Antibody Fv variants against a Bifidobacteriaceae polymerase nucleotidyl transferase domain-containing protein

A helical surface that mixes acids, bases and hydrocarbon side chains poses a chemical problem: a binder has to cover the greasy patches without stranding the charges between them. The site on this target, a polymerase nucleotidyl transferase domain-containing protein from Bifidobacteriaceae, was such a surface. All structures and binding outcomes here were computed, and none was measured.

Target sequence: MANNIASSNSLAIGASELTPIAVKNLCEKTARKLGVDELYLFGSVARNAANRDSDVDFIYKIRNDPNPQSPQSAIEEARKKQELRLALSECLGRKVDLVNKDYVTKPLCDGGDAELQRKAFITAINKQPIYKII

Starting Fv: VH: QVQLQESGPGLVKPSETLSLTCTVSGFLITDYLWHWVRQAPGKGLEWLGVILYDRETAYNTPFTSRLTISVDTSKNQFSLKLSSVTAADTAVYYCARSSASAFDHWGQGTLVTVSS VL: EIVLTQSPDFQSVTPKEKVTITCRASQSVGAFLHWYQQKPDQSPKLLIKHADDLESGIPSRFSGSGSGTDFTLTINSLEAEDAATYYCQQSNSLPLTFGQGTKLEIK

This is the structural model for those sequences.
């Protein structure tokens, strides 16, 4: 009861209430404040198949930096992704996984293992429902 | 209760290395982004650098050759080393956590004086 | 590097009056602008994040506004305990930077 998962969330929602509409209501304002231009829900929650242990999966696009010539653009992207993941996890009381939209949309090229994994992911995402949050 | 606490020597000789540790309670160090910020006596705040949970780092431009930020996950700590110090490095040093890109938790700060 | 310029540097203020502090960025930071309060011999304390989002536990007399390059912190009815130095900070781009600070004293 007072045991303690309370330290990590303000309100965890139950699996039967973890719907695409609930995710939108809980997350949209926070994501927009963090500069998210596009946010898509996929995975078990988008399929209405979530359970008590389900992660919440998003594809995201953050508004471009007005100074695209920053020498630290890779670390800046990593920082912003980590901040977004933490914020959405707090909104939902659940682990959140993020995929940058660029990973999904960039052209396929000659591949080692990384390109094969990316192609498999894109194939899987194209076969399931995706819910637009933003 | 979340607690960040700086520790290390308060006096460092010129040309030596300033070394500080931030001990984190209430969070796993691997779950957040961690920063060092300093404030010279009577002056404003200066960001020094950040370490991400995957150990990537970025440092403020004047410090790129002298600054190292590192993490020790077994002790739930992260650390600062600043080499070749001068009197200009005398300051209160703060460790801080960022969440949603703002510094929402700060240590109490520790004064480090660089003097012969 | 994004330079933040605060105004004024110093202000002496009568209790219960409205106080306005500005922060101007040398280039757009969107809404990635945060405000901190620092009392003498204390660590900074987060007041407002993302230009206008009041941090939990901060009195409602504090508010923020702005986007892009021009930002304002407002204290609507100053209390004696608000005597402090106030800093803006941007998180849009590395390196992270602070304004030079605005010191408020109670008259």
């Amino acid at each position: 009861m007072a045991n303690n998962i309370a330290s990590s969330n303000s309100l965890a929602i139950g699996a039967s209430e973890l719907t695409p509409i609930a995710v939108k209501n809980l997350c949209e304002k926070t994501a927009r404040k963090l500069g998210v231009d596009e946010l898509y829900l996929f995975g078990s929650v988008a399929r209405n198949a979530a359970n008590r242990d389900s992660d919440v999966d998003f594809i995201y696009k953050i508004r471009n930096d007005p100074n695209p010539q920053s020498p630290q653009s890779a670390i800046e992207e990593a920082r912003k992704k980590q901040e977004l993941r933490l914020a959405l996890s707090e909104c939902l009381g659940r682990k959140v996984d993020l995929v940058n939209k660029d990973y999904v949309t960039k052209p396929l090229c000659d591949g080692g293992d990384a390109e094969l994994q990316r192609k498999a992911f894109i194939t899987a995402i194209n076969k399931q429902p995706i819910y637009k949050i933003i | 209760q979340v607690q960040l606490q700086e520790s290390g020597p308060g006096l460092v000789k010129p040309s030596e290395t300033l070394s500080l540790t931030c001990t984190v309670s209430g969070f796993l160090i691997t779950d957040y982004l961690w920063h060092w910020v300093r404030q010279a006596p009577g002056k404003g705040l200066e960001w020094l650098g950040v370490i991400l949970y995957d150990r990537e780092t970025a440092y403020n431009t004047p410090f790129t050759s002298r600054l190292t930020i590192s993490v020790d996950t077994s002790k739930n700590q992260f650390s600062l080393k600043l080499s070749s110090v001068t009197a200009a490095d005398t300051a209160v040093y703060y460790c801080a956590r960022s969440s949603a890109s703002a510094f929402d938790h700060w240590g109490q700060g520790t004064l480090v004086t660089v003097s012969s | 590097e994004i330079v933040l310029t605060q105004s004024p540097d110093f202000q002496s203020v009568t209790p219960k009056e409205k106080v306005t502090i500005t922060c101007r960025a040398s280039q757009s930071v969107g809404a990635f602008l945060h405000w901190y309060q620092q009392k003498p011999d204390q660590s900074p304390k987060l007041l407002i994040k993302h230009a206008d989002d009041l941090e939990s536990g901060i009195p409602s007399r504090f508010s923020g506004s702005g986007s892009g390059t021009d930002f304002t912190l407002t204290i609507n009815s100053l209390e004696a305990e608000d005597a402090a130095t106030y800093y803006c900070q941007q998180s849009n781009s590395l390196p992270l930077t602070f304004g030079q600070g605005t010191k408020l004293e109670i008259k």

Numbering is sequential along each chain and follows no antibody scheme. Binder residues are marked heavy or light, and unmarked residues are the target's.

The first candidate made the replacements heavy S101R/light N92K. The CDR-H3 serine had grazed R79 and E83, and the CDR-L3 asparagine had made a backbone hydrogen bond with K80. Adding the pair was predicted to leave binding about the same, and the starting design was retained. The arginine lay against K80 and E83 but near the like charge of R79, so attraction and repulsion may have cancelled. The lysine made only glancing contacts.

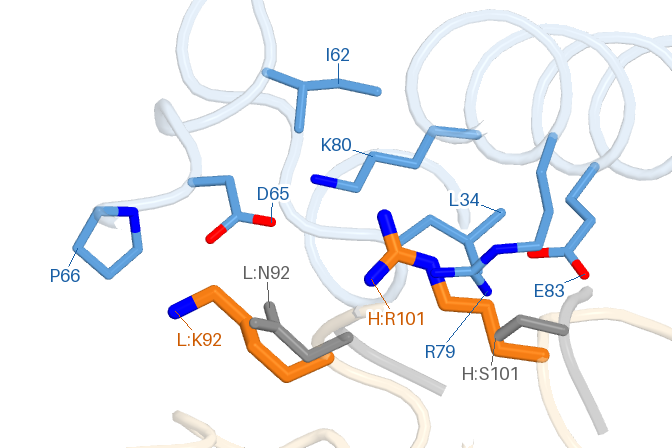
Heavy S101R/light N92K near R79, K80 and E83, with old side chains gray, new ones orange and target residues blue. Throughout, dashed lines are the polar contacts of just the one model drawn; the text follows the consensus of the predictions, so the two can differ.

Heavy A58Y/heavy S99W changed a CDR-H2 alanine resting on I75 and a CDR-H3 serine just reaching E90. With these, the binder ranked far below the starting design in predicted binding. No reliable pose emerged, possibly because one or both rings lacked room.

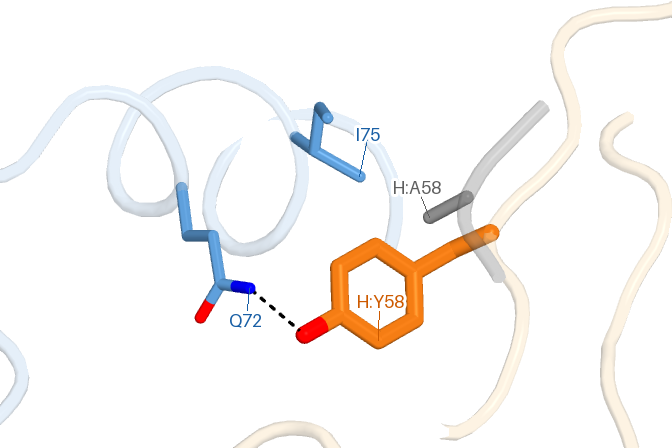
Heavy A58Y beside Q72 and I75.

Heavy S98R/light L96P replaced a CDR-H3 serine hydrogen-bonded to E83 and a CDR-L3 leucine that brushed R79. The pair was likely very detrimental to binding. The complex could not be modelled with confidence; a crowded arginine or a loop distorted by proline could have been responsible.

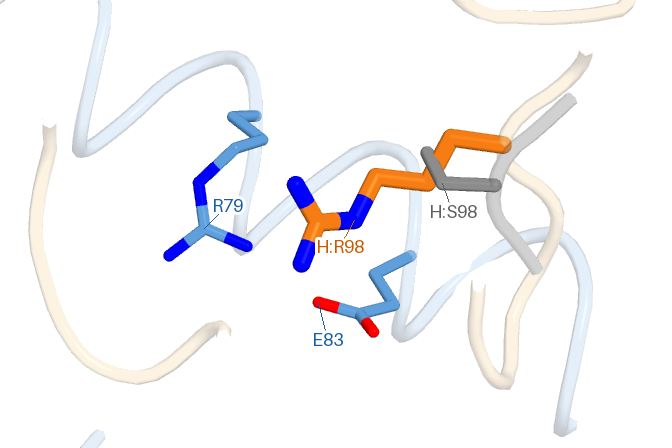
Heavy S98R beside R79 and E83.

Heavy S101W/light L94K altered the serine near R79 and E83, along with a CDR-L3 leucine that lay against Q72, E76 and R79 and shared a backbone hydrogen bond with E76. Per the model, binding moved sharply downward. The pose was uncertain, leaving added bulk and a new positive charge near R79 as possible causes.

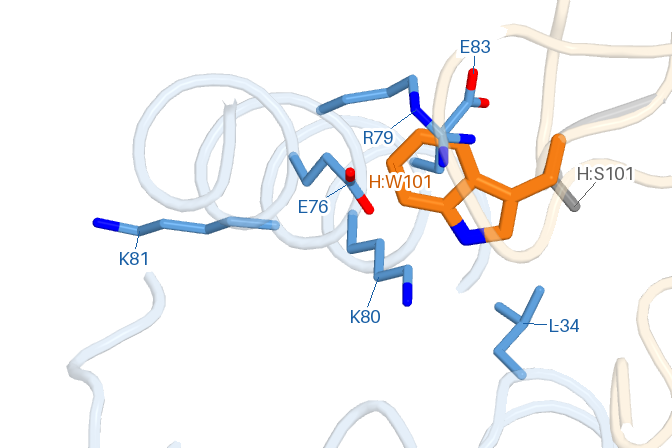
Heavy S101W, laid onto the earlier design's pose, near R79, K80 and E83.

Heavy Y53P/light P95T replaced a CDR-H2 tyrosine touching Q82 and a CDR-L3 proline with no lasting target contact. Adding them was expected to tighten binding, and this became the best design so far. The new proline still met Q82, and heavy D31 gained a backbone hydrogen bond with R85. Proline may have steadied the neighboring loops, although neither replacement was tried alone.

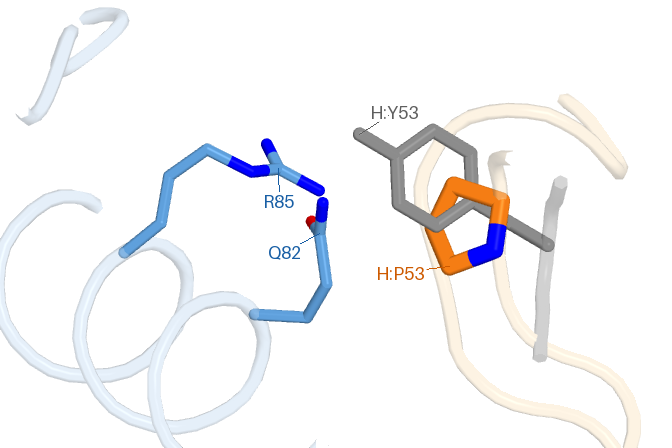
Heavy Y53P beside Q82 and R85.

Light N92Y/light L94D changed the asparagine, now making backbone hydrogen bonds with R79 and K80, and the leucine spanning I75, E76 and R79. This candidate likely ranked far below the best design so far. It had no dependable pose. Aspartate beside E76 could have been repelled, and tyrosine may have been too broad.

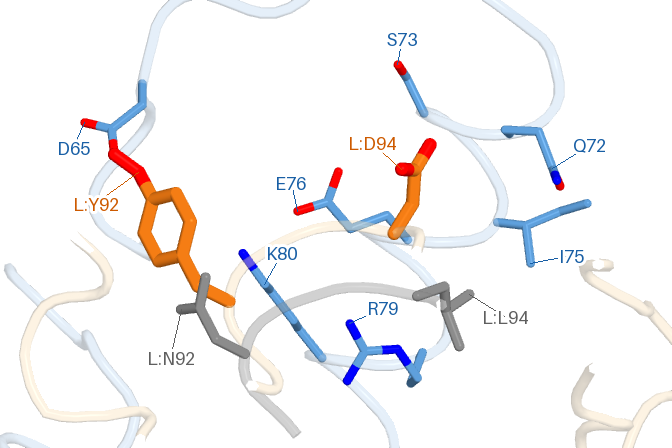
Light N92Y/light L94D near I75, E76, R79 and K80.

Light F32L/light L94Y exchanged a CDR-L1 phenylalanine resting on L34 and the same CDR-L3 leucine. The pair was likely neutral for binding and was not carried forward. Light L32 kept the L34 contact and light A31 reached K33, while the tyrosine held E76 but gave up I75 and R79. Heavy S101 lost a hydrogen bond to E83, and light H50 left L34. Gains and losses may have balanced.

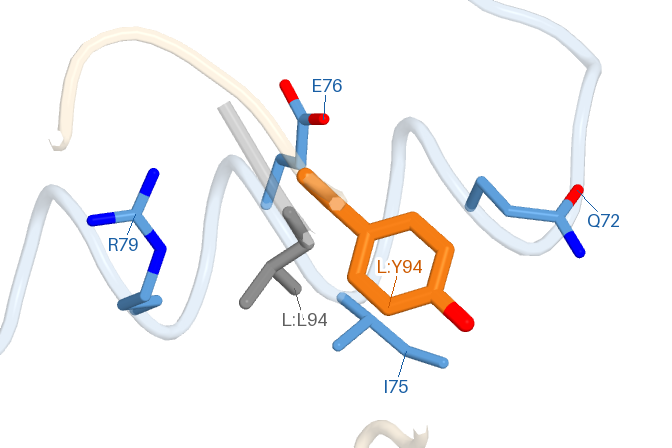
Light L94Y among Q72, I75, E76 and R79.

Heavy P53G/light S91M replaced the proline on Q82 and a CDR-L3 serine that made a backbone hydrogen bond with R79. Modelled binding fell steeply. No trustworthy pose was available to explain it, though glycine could have loosened its loop or methionine crowded R79.

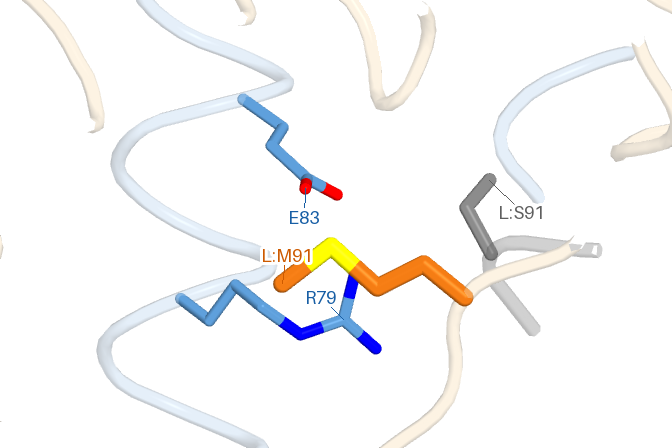
Light S91M, laid onto the earlier design's pose, beside R79 and E83.

Light N92W changed only the asparagine bonded to R79 and K80. Adding it was predicted to make binding much weaker. The binder could not be placed reliably. Since lysine had been tolerated here in a pair and the tyrosine candidate had fared badly, a rigid, bulky ring seemed the likely difficulty.

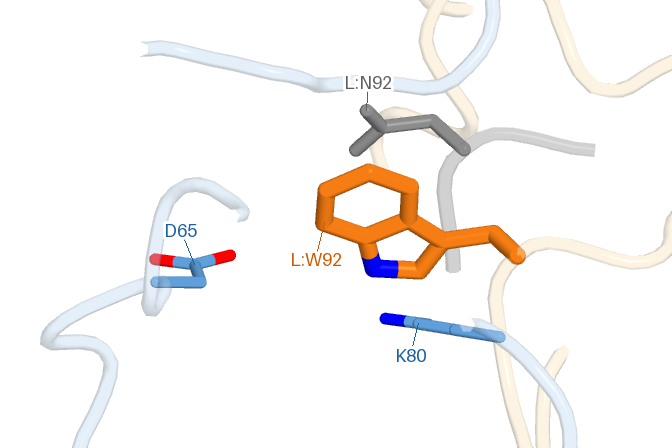
Light N92W beside D65 and K80.

Heavy S99L enlarged a serine that skimmed L86 and E90. With it, the binder likely ranked alongside the best design so far, which stayed unchanged. Leucine settled against both residues, but heavy Y32 left L86 and nearby hydrogen bonds were reshuffled, suggesting an even trade.

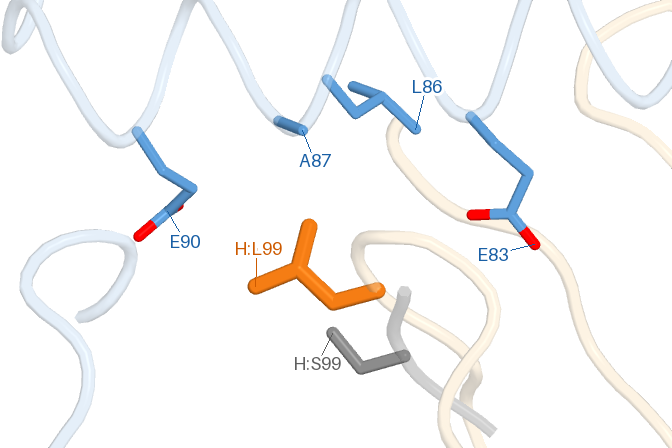
Heavy S99L near E83, L86, A87 and E90.

Light L94I swapped the leucine on I75, E76 and R79 for its isomer. The replacement was likely highly detrimental to binding. No convincing pose remained. Because size and hydrophobicity hardly changed, shape was the probable cause: isoleucine branches closer to the backbone.

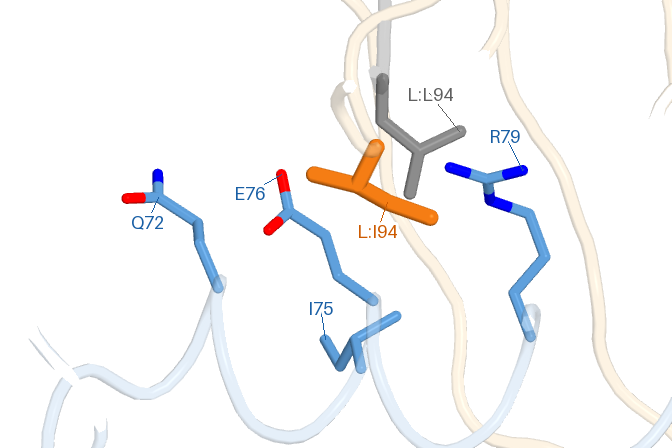
Light L94I among Q72, I75, E76 and R79.

Heavy E56Q/heavy A58G altered a CDR-H2 glutamate lying on I75 and the alanine that by now only grazed it. Computed binding moved upward, and both replacements joined the best design so far. The contacts were essentially unchanged and did not explain the gain. Removing a charge beside hydrophobic I75 may have helped, but the glycine's share could not be separated.

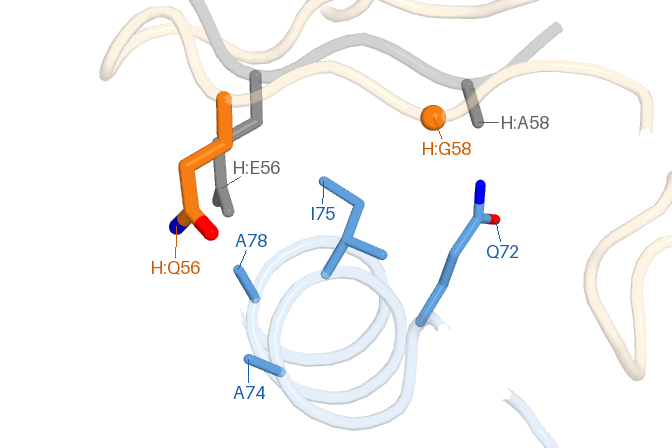
Heavy E56Q/heavy A58G near Q72, A74, I75 and A78.

Light D52Q/light L94H replaced a CDR-L2 aspartate salt-bridged to K33 and the leucine across I75, E76 and R79. Adding these was expected to weaken binding greatly. Glutamine made no stable contact, histidine lay against only Q72 and E76, and heavy-chain contacts with I75, R85 and L86 disappeared. The lost charge pairing and packing probably outweighed new contacts elsewhere.

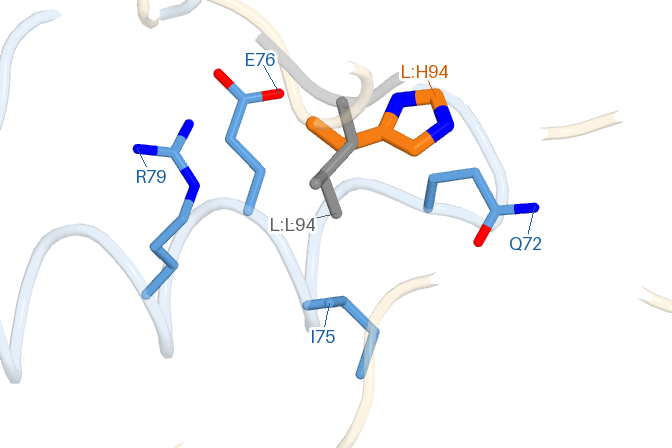
Light L94H among Q72, I75, E76 and R79.

Heavy Q56M/heavy Y59H changed the glutamine on I75 and a CDR-H2 tyrosine at the edge of Q72. This candidate likely ranked level with the best design so far and was set aside. Methionine covered A74 as well as I75, while histidine had no persistent partner. Either uncharged side chain appeared adequate at heavy position 56.

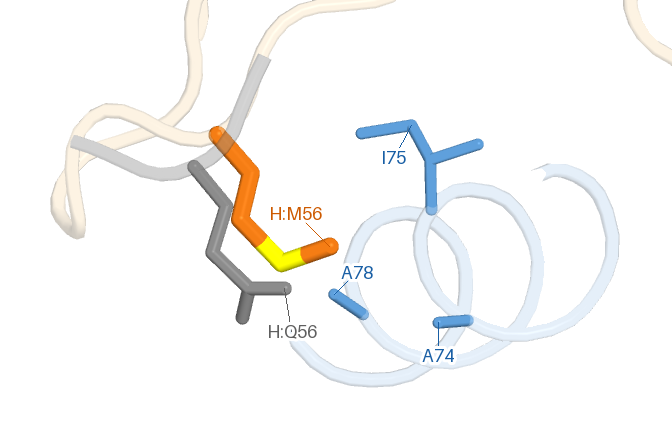
Heavy Q56M beside A74, I75 and A78.

Heavy S99L recurred on the updated design, where the serine lightly touched E83 and L86. It was likely neutral for binding and was not kept. Leucine again met L86 and E90, and heavy L33 and heavy S98 gained contacts, but other heavy-chain contacts with R85, L86 and A87 were lost, apparently offsetting them.

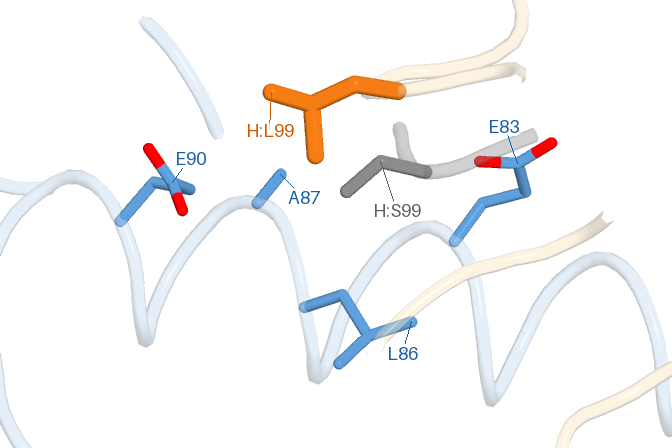
Heavy S99L with E83, L86, A87 and E90.

Light S93I/light L94G replaced a CDR-L3 serine skimming E76 and R79 and the adjacent leucine on I75, E76 and R79. Per the model, binding dropped a long way. Isoleucine scarcely reached E76, and heavy-chain contacts with R85, L86 and A87 gave way to others. Glycine kept the backbone hydrogen bond with E76, suggesting that this bond could not substitute for the leucine's packing.

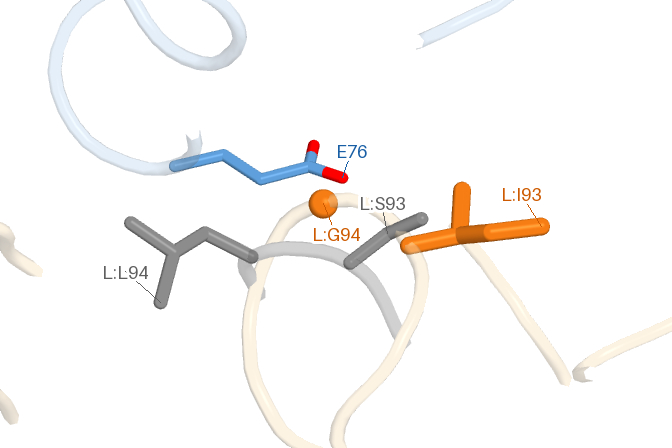
Light S93I/light L94G beside E76, with the old binder laid onto the new pose.

Light F32L, this time alone, replaced the phenylalanine on L34. Adding it was predicted to make binding tighter, and it was kept. Leucine touched the same residue, so the contacts offered no clear reason; a smaller aliphatic side chain may simply have fitted better. Its earlier pairing with light L94Y might have masked a benefit, although the heavy chain also differed then.

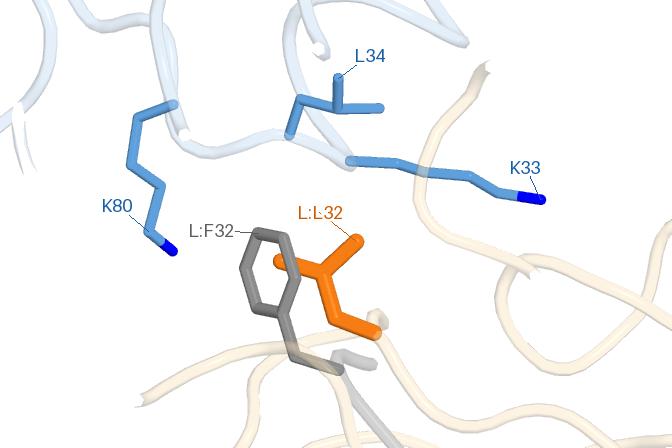
Light F32L near K33, L34 and K80.

The best design overall carried heavy Y53P/heavy E56Q/heavy A58G and light F32L/light P95T. It ranked far above the start in predicted binding, with a confidently modelled interface.

Final Fv: VH: QVQLQESGPGLVKPSETLSLTCTVSGFLITDYLWHWVRQAPGKGLEWLGVILPDRQTGYNTPFTSRLTISVDTSKNQFSLKLSSVTAADTAVYYCARSSASAFDHWGQGTLVTVSS VL: EIVLTQSPDFQSVTPKEKVTITCRASQSVGALLHWYQQKPDQSPKLLIKHADDLESGIPSRFSGSGSGTDFTLTINSLEAEDAATYYCQQSNSLTLTFGQGTKLEIK

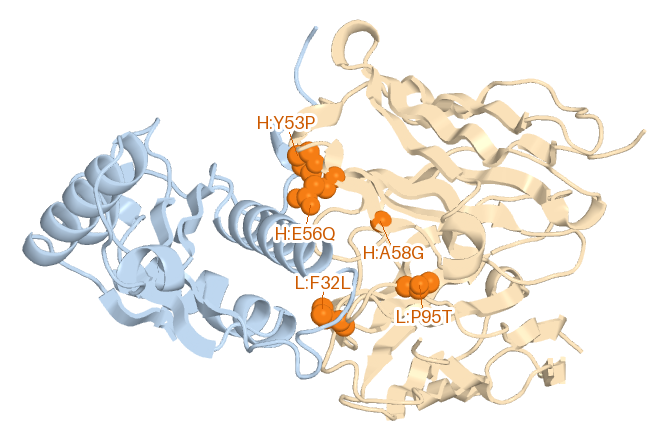
The whole final complex, with the target pale blue, the binder pale orange and side chains that differ from the start as orange spheres.

The predictions favored compact hydrophobic contacts surrounded by matched polar groups. Light L94 spanned Q72, I75, E76 and R79, while light S91 and light N92 made backbone hydrogen bonds at R79 and K80. Leucine was preferred to phenylalanine at light position 32, against L34. Light H50 met K33 and L34, the acids light D52 and light D53 paired with K33, and light K49 paired with E90. Heavy L33, heavy L52 and heavy Y32 covered the helix from I75 to L86, and the small heavy S101 hydrogen-bonded to E83. Proline at heavy 53, an uncharged residue at heavy 56, glycine at heavy 58 and threonine at light 95 were also favored, though only on evidence from paired replacements.

The predictions argued most directly against isoleucine at light 94 and tryptophan at light 92. Every other candidate lacking light L94 also fell far behind, except the one pairing tyrosine with light F32L. Less certainly, they discouraged removing the acid at light 52 or adding bulk at heavy 58, heavy 98 or light 91. Extra packing at heavy 99 brought no predicted gain.